# Side-chain changes in a minibinder against a DUF2470 domain-containing protein

The target is a DUF2470 domain-containing protein from Ectothiorhodospiraceae.

Target sequence: MLEEETVKGIIEHMNADHADAVLLYVRAFAGHEAATSAQIVSFDEKGMDIAFVEKGSEGACRIDFEKPLSHAGDARRVLVKMVGDARKKLGEPAPSKGHG

Starting binder: SRAARQRRKRRRRIRYLALVLRARLRRRGSPAGVREVERVRRSGLGDREIARLLLRIMKRHGFSEEERRSFRRHLEDALNAR

In silico complex, binder last:
Amino acid sequence: MLEEETVKGIIEHMNADHADAVLLYVRAFAGHEAATSAQIVSFDEKGMDIAFVEKGSEGACRIDFEKPLSHAGDARRVLVKMVGDARKKLGEPAPSKGHG
Amino acid sequence: SRAARQRRKRRRRIRYLALVLRARLRRRGSPAGVREVERVRRSGLGDREIARLLLRIMKRHGFSEEERRSFRRHLEDALNAR
Repeated sequence: MLEEETVKGIIEHMNADHADAVLLYVRAFAGHEAATSAQIVSFDEKGMDIAFVEKGSEGACRIDFEKPLSHAGDARRVLVKMVGDARKKLGEPAPSKGHG
Repeated sequence: SRAARQRRKRRRRIRYLALVLRARLRRRGSPAGVREVERVRRSGLGDREIARLLLRIMKRHGFSEEERRSFRRHLEDALNAR
């Protein structure tokens, strides 16, 4: 459904420049609050597979989007919104934009 | 070096794909498949051999052609990241 090259670029961008956001998704939505690192491995219109490290152990989890994506270009907006949702669920204040 | 950094990145990505397959096998109720992936993860084999074994596990455990093609693409992307 989604364009493969666009999906690949989004994964690379998120893992390289927004690793903190990916970690927040795992902590907030998959319940691994002690996770210390995470990377998106794949995603499709329904959600994403994320690998993570928690207390020295590696695992993987699935996090679904609230609504399926209609277009790969919508992923960035949805992923940004999910950062805010994750911080709210964890009780964290909005971060500075030091990664920019 | 650049070559060493790329090799470590490739190894990490292959390791993560193995964890994703393990999670998918677990969700399917395939404990034998989970054990097969665990054996591969602990094997000490090279990245290319691990990738081949993961695809063989998928075929043995009834993943569709579409699922296997998609997973192969991710493995190839990891192996060819330079």

Every structure here, and every gain, loss or tie, is computed rather than measured.

## R15Y

Arg15, in the binder's first helix, lies against target Glu58 and forms a salt bridge with it. With tyrosine here, the mutant is less likely to bind, by the model. Tyr15 still touches Glu58 and hydrogen-bonds to it, but a neutral hydroxyl is probably a poor substitute for a positive charge. The starting design stays.

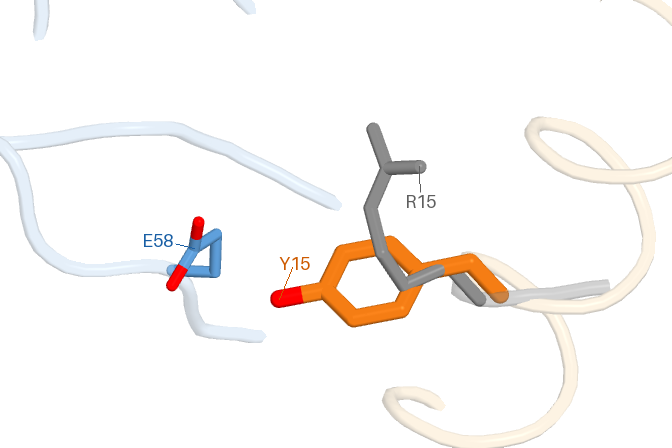
R15Y beside target Glu58, with the old side chain in gray, the new one in orange and the target in blue. Each close-up shows one of several predicted models, with close polar atoms joined by dashes; the text goes by what most predictions agree on, which may be fewer bonds.

## R73S

In the binder's fourth helix, Arg73 rests on target Glu4 and pairs with its charge. Changing it to serine is expected to help. Ser73 hydrogen-bonds to Glu4, so a short polar side chain seems able to serve here, though the contacts don't show why it should beat a salt bridge. This mutant becomes the best design so far.

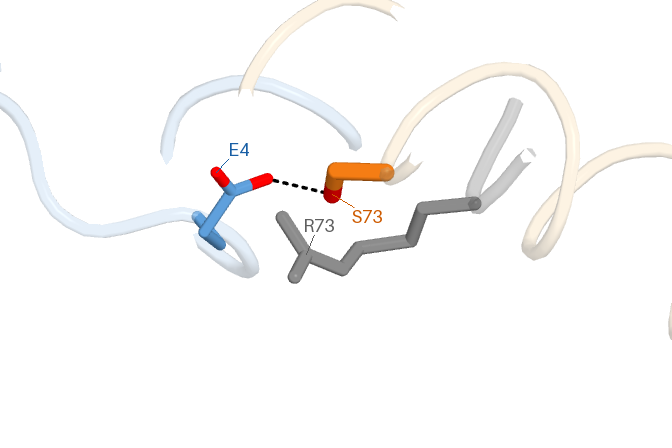
R73S and target Glu4.

## R24I

Binder Arg24, on the first helix, makes a salt bridge to target Asp49 while sitting near the like charge of target Arg62. Isoleucine in its place is expected to hurt badly. The model finds no reliable placement for the binder, which suggests that pairing with Asp49 matters much more than any repulsion from Arg62. Arg24 stays.

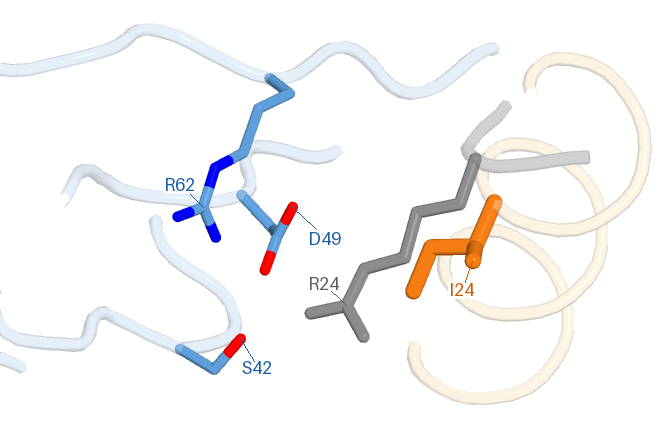
R24I with target Ser42, Asp49 and Arg62.

## A23D

Next door, binder Ala23 touches target Ala60. The aspartate mutant is more likely to bind, by the model, and is carried forward together with R73S.

Asp23 keeps the Ala60 contact but brings a negative charge close to target Asp49, so its contacts don't explain the gain. One possibility is that an acid suits the wider surroundings, which include target Arg62 and a very arginine-rich binder helix.

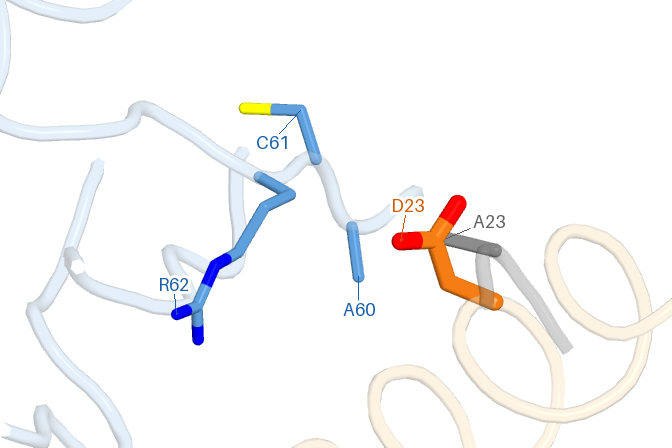
A23D near target Ala60, Cys61 and Arg62.

## D23W

Now the binder's new Asp23, resting on target Ala60 and close to Asp49, becomes tryptophan. The model makes this mutant far less likely to bind than the best design so far.

Trp23 spreads across target Ala60, Cys61 and Arg62 and hydrogen-bonds to the Ala60 backbone. Meanwhile, binder Leu19 loses target Gly59, and binder Arg27 loses Arg62. The big ring probably makes its own contacts at the expense of the helix's overall fit, so Asp23 remains.

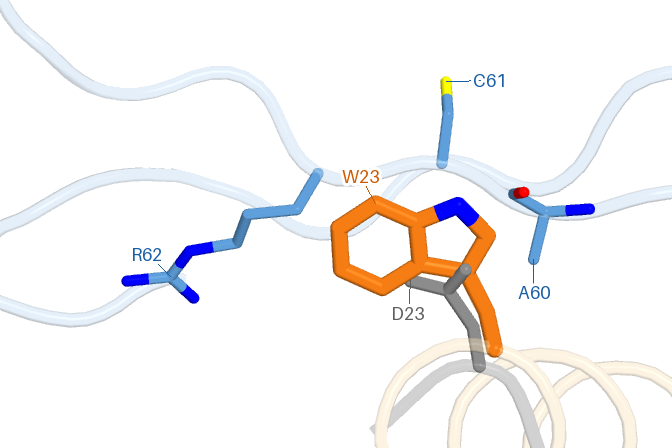
D23W along target Ala60, Cys61 and Arg62.

## R15Y with Ser73 and Asp23

Binder Arg15 still has its salt bridge to target Glu58 when tyrosine is tried on the updated design. This time the change is expected to hurt a great deal. Tyr15 again touches Glu58 and hydrogen-bonds to it. The missing charge is the likely cost, although these contacts don't say why the penalty is larger here. Arginine is kept.

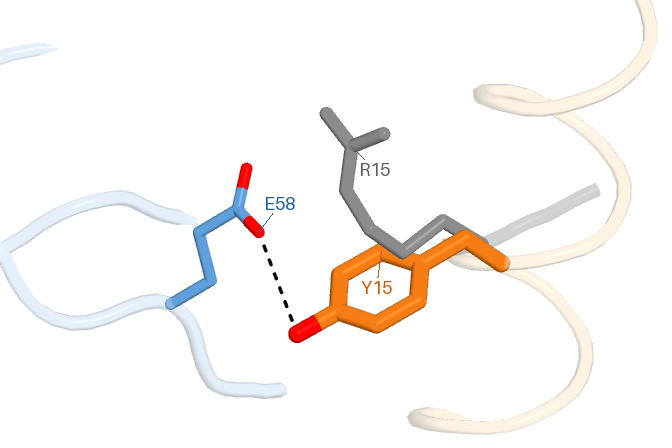
R15Y next to target Glu58.

## S73R

In the best design so far, binder Ser73 hydrogen-bonds to target Lys8. Restoring the original arginine is expected to make little difference. Arg73 regains its packing and salt bridge with target Glu4, while binder Asp77 stops packing against Lys8, and these effects may cancel. Serine stays, but its earlier advantage appears to depend on the rest of the design.

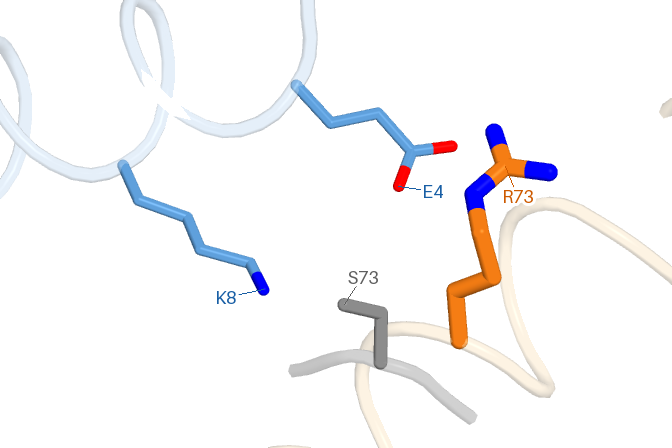
S73R with target Glu4 and Lys8.

## D77N

A turn farther along the fourth helix, binder Asp77 leans on target Lys8 and makes a salt bridge with it. The asparagine mutant is about as likely to bind, by the model, and is not adopted.

Asn77 has no lasting contact with the target, but binder Arg27 picks up a salt bridge to target Asp49. Either that compensates, or the bridge to Lys8 contributes little, as is common for exposed ion pairs.

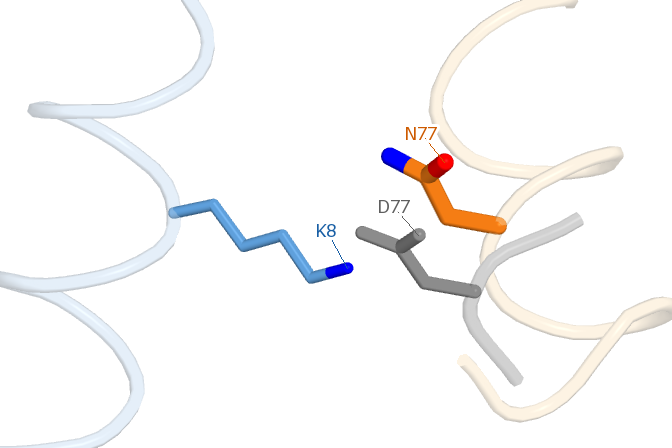
D77N beside target Lys8.

## R27W

Binder Arg27, in the first helix, lies against target Arg62. A change to tryptophan is expected to hurt severely, and Arg27 is retained. The model cannot settle on a bound arrangement, so there are no new contacts to interpret. A rigid, bulky ring may fit poorly where a flexible side chain could bend around the target.

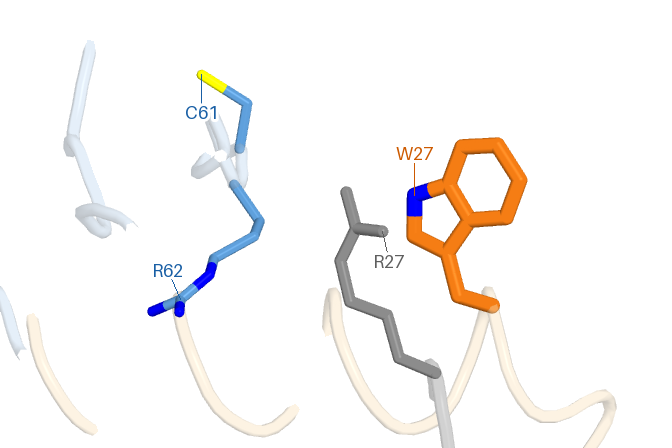
R27W near target Cys61 and Arg62.

## R24E

In the current design, binder Arg24 hydrogen-bonds to target Ser42 as well as pairing with Asp49. Swapping it for glutamate makes the mutant much less likely to bind, by the model. No dependable complex emerges. The change removes the partner of Asp49 and presumably puts a repelling charge in its place, so it is dropped.

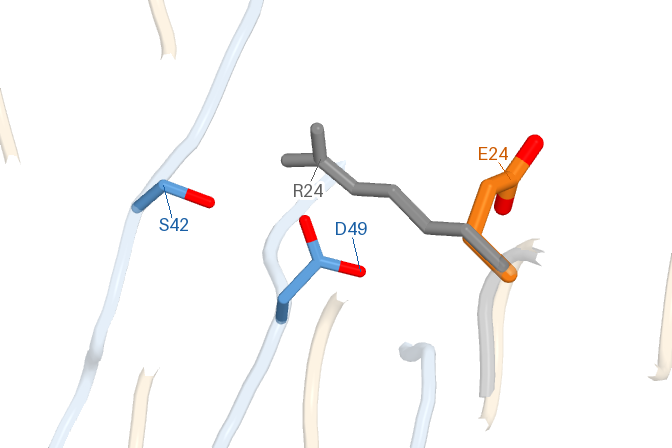
R24E laid onto the earlier design's pose, with target Ser42 and Asp49.

## R24L

Leucine is next at binder position 24, replacing the arginine that links target Ser42 and Asp49. A large loss in predicted binding follows, again without a trustworthy placement. Leucine can supply neither the hydrogen bond nor the salt bridge. Since it fares like isoleucine, the trouble is probably the missing polar group more than the branching of the side chain. Arg24 is kept.

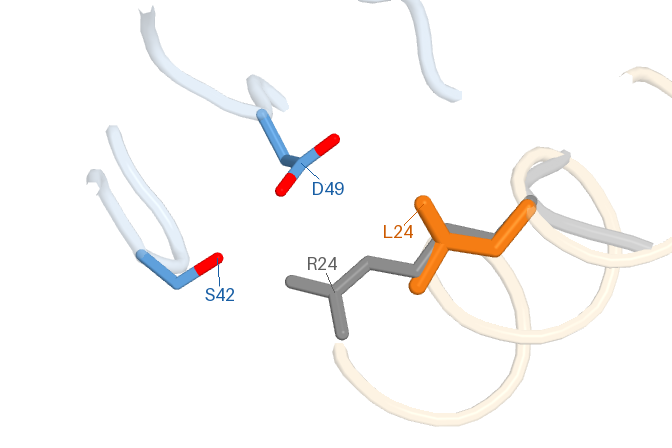
R24L overlaid on the earlier design's pose, beside target Ser42 and Asp49.

## R35A

Arg35 sits in the binder's second helix and has no consistent contact with the target. Trimming it to alanine is expected neither to help nor to hurt. Ala35 makes no steady contact either, as would be expected of a position outside the interface. The best design so far is unchanged.

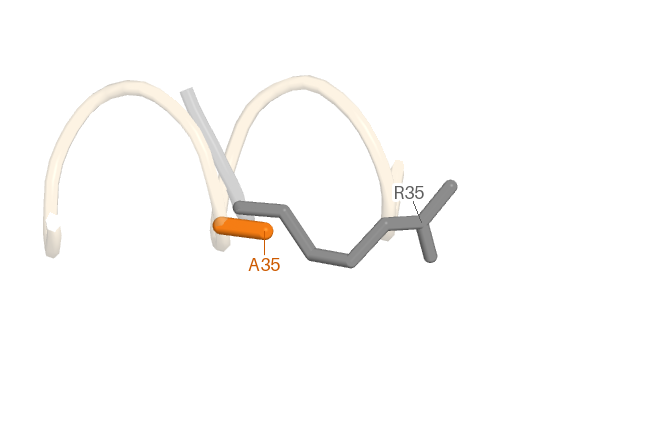
R35A, with no target residue close enough to be drawn.

## R24N

This mutant puts asparagine in place of binder Arg24, the partner of target Ser42 and Asp49. By the model, it is far less likely to bind, and its position on the target is uncertain. Asparagine can donate hydrogen bonds, but it is short and neutral. Polarity alone seems insufficient, and the site probably needs arginine's reach, its charge or both. The change is discarded.

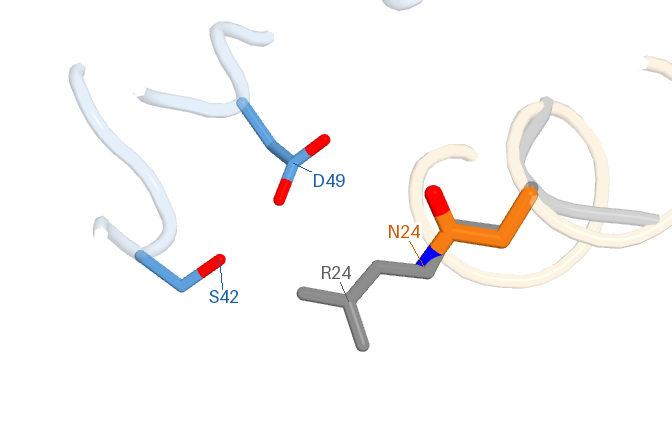
R24N placed on the earlier design's pose, with target Ser42 and Asp49.

## L19F

Leu19, on the binder's first helix, nestles against target Glu58 and Gly59. Enlarging it to phenylalanine is expected to hurt. Phe19 touches the same residues, so the contacts offer no clear explanation, though a flat ring may sit less comfortably than leucine on this stretch of strand. Leu19 remains.

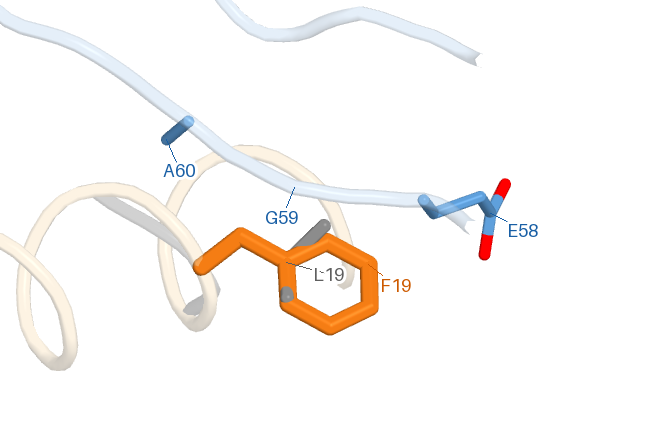
L19F against target Glu58, Gly59 and Ala60.

## H74Y

Binder His74, in the fourth helix, touches target Ser42. With tyrosine there, the model finds the mutant more likely to bind.

Tyr74 keeps Ser42 and also reaches Lys8 and Ile11 on the target's helix, while neighboring binder Ser73 gains a backbone hydrogen bond with Lys8. The larger ring probably fills the space between the target's helix and strand, where isoleucine and the carbon chain of lysine offer nonpolar surface. H74Y joins R73S and A23D in the best design so far.

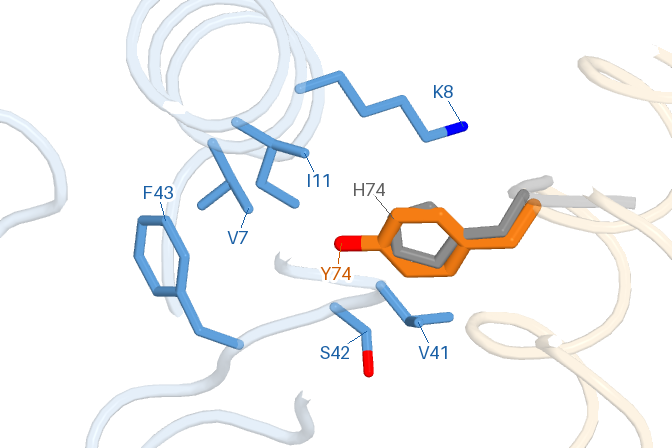
H74Y among target Val7, Lys8, Ile11, Val41, Ser42 and Phe43.

## L17F

In the first helix, binder Leu17 makes a hydrophobic contact with target Val41. Phenylalanine here is expected to hurt greatly, and is not kept.

Phe17 only grazes Val41, and contacts shift elsewhere. Binder Arg24 gains a salt bridge to target Asp44, binder Arg69 meets target Glu4, and binder Phe71 meets target Ser42. However, binder Ser73 and Tyr74 both lose their hold on target Lys8. The ring seems to fit poorly and to push the fourth helix into a less favorable position.

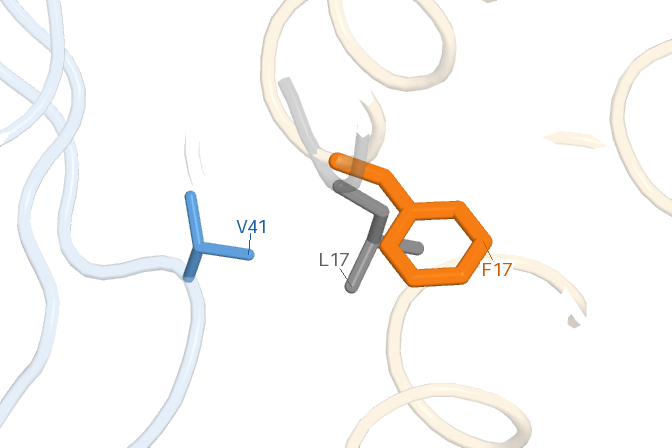
L17F and target Val41.

## R27F

Phenylalanine now replaces binder Arg27, which rests against target Arg62. The mutant is less likely to bind, by the model, so arginine stays.

Phe27 makes no stable contact with the target. Binder Asp23 moves away from target Asp49, binder Glu66 loses target Met1, and binder Ser73 loses its hydrogen bond to target Glu4. An aromatic ring can stack on an arginine in principle, but neither ring tried here is seen to do so, and the binder's seating appears to suffer.

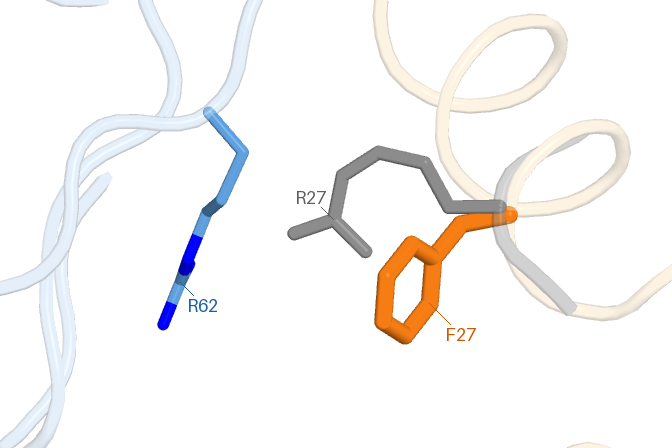
R27F near target Arg62.

## R15Y with Ser73, Asp23 and Tyr74

With Tyr74 in place, binder Arg15 still lies along target Glu58 in a salt bridge. Changing it to tyrosine is once more expected to hurt. Tyr15 offers the same packing and hydrogen bond as before, and the consistent loss across backgrounds suggests that Glu58 prefers a charged partner. Arg15 stays.

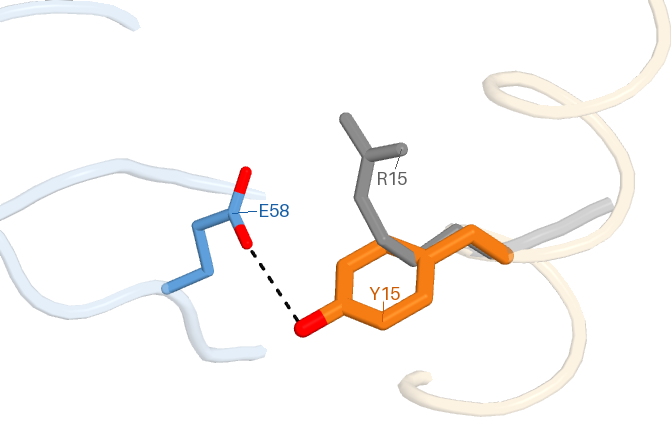
R15Y alongside target Glu58.

## The resulting design

The best design overall carries A23D, R73S and H74Y. By the model, it is far more likely to bind than the starting design, and its interface is predicted with confidence.

Final binder: SRAARQRRKRRRRIRYLALVLRDRLRRRGSPAGVREVERVRRSGLGDREIARLLLRIMKRHGFSEEERRSFRSYLEDALNAR

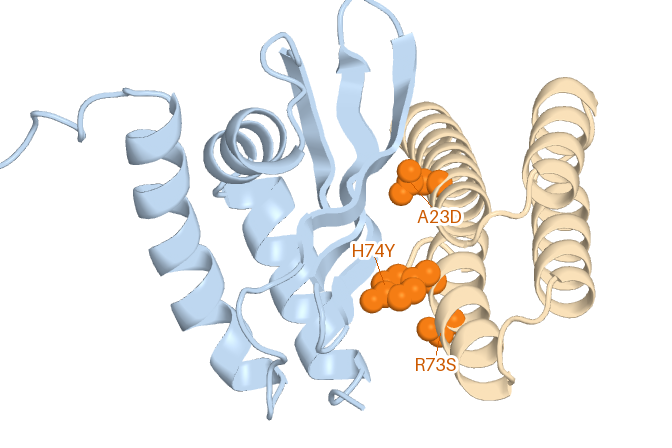
The final complex, with the target in pale blue, the binder in pale orange and the side chains that differ from the start as orange spheres.

## What this target wants from a binder

The predictions favor a first helix that meets the acidic residues on the target's strands with arginines. Binder Arg24, facing Asp49 and Ser42, looks the least replaceable, since the hydrophobic, acidic and short polar substitutes all leave the model without a convincing complex. Binder Arg15 is likewise preferred to tyrosine opposite Glu58.

The nonpolar contacts on that helix seem to need moderate size, with binder Leu17 on target Val41 and binder Leu19 on target Glu58. Binder Tyr16 covers target Gln39 and Ala51, and binder Val20 touches target Val41 and Asp49, though neither was varied. Aspartate is favored at binder position 23, beside target Ala60, and arginine at 27, against target Arg62. Avoid the aromatic changes tried at binder positions 15, 17, 19, 23 and 27, even where they add contacts.

On the fourth helix, the model does reward a larger ring, with binder Tyr74 spanning target Lys8, Ile11 and Ser42. The polar contacts around it look more forgiving. Serine at binder position 73, facing target Glu4 and Lys8, does at least as well as arginine, and position 77 tolerates asparagine in place of aspartate.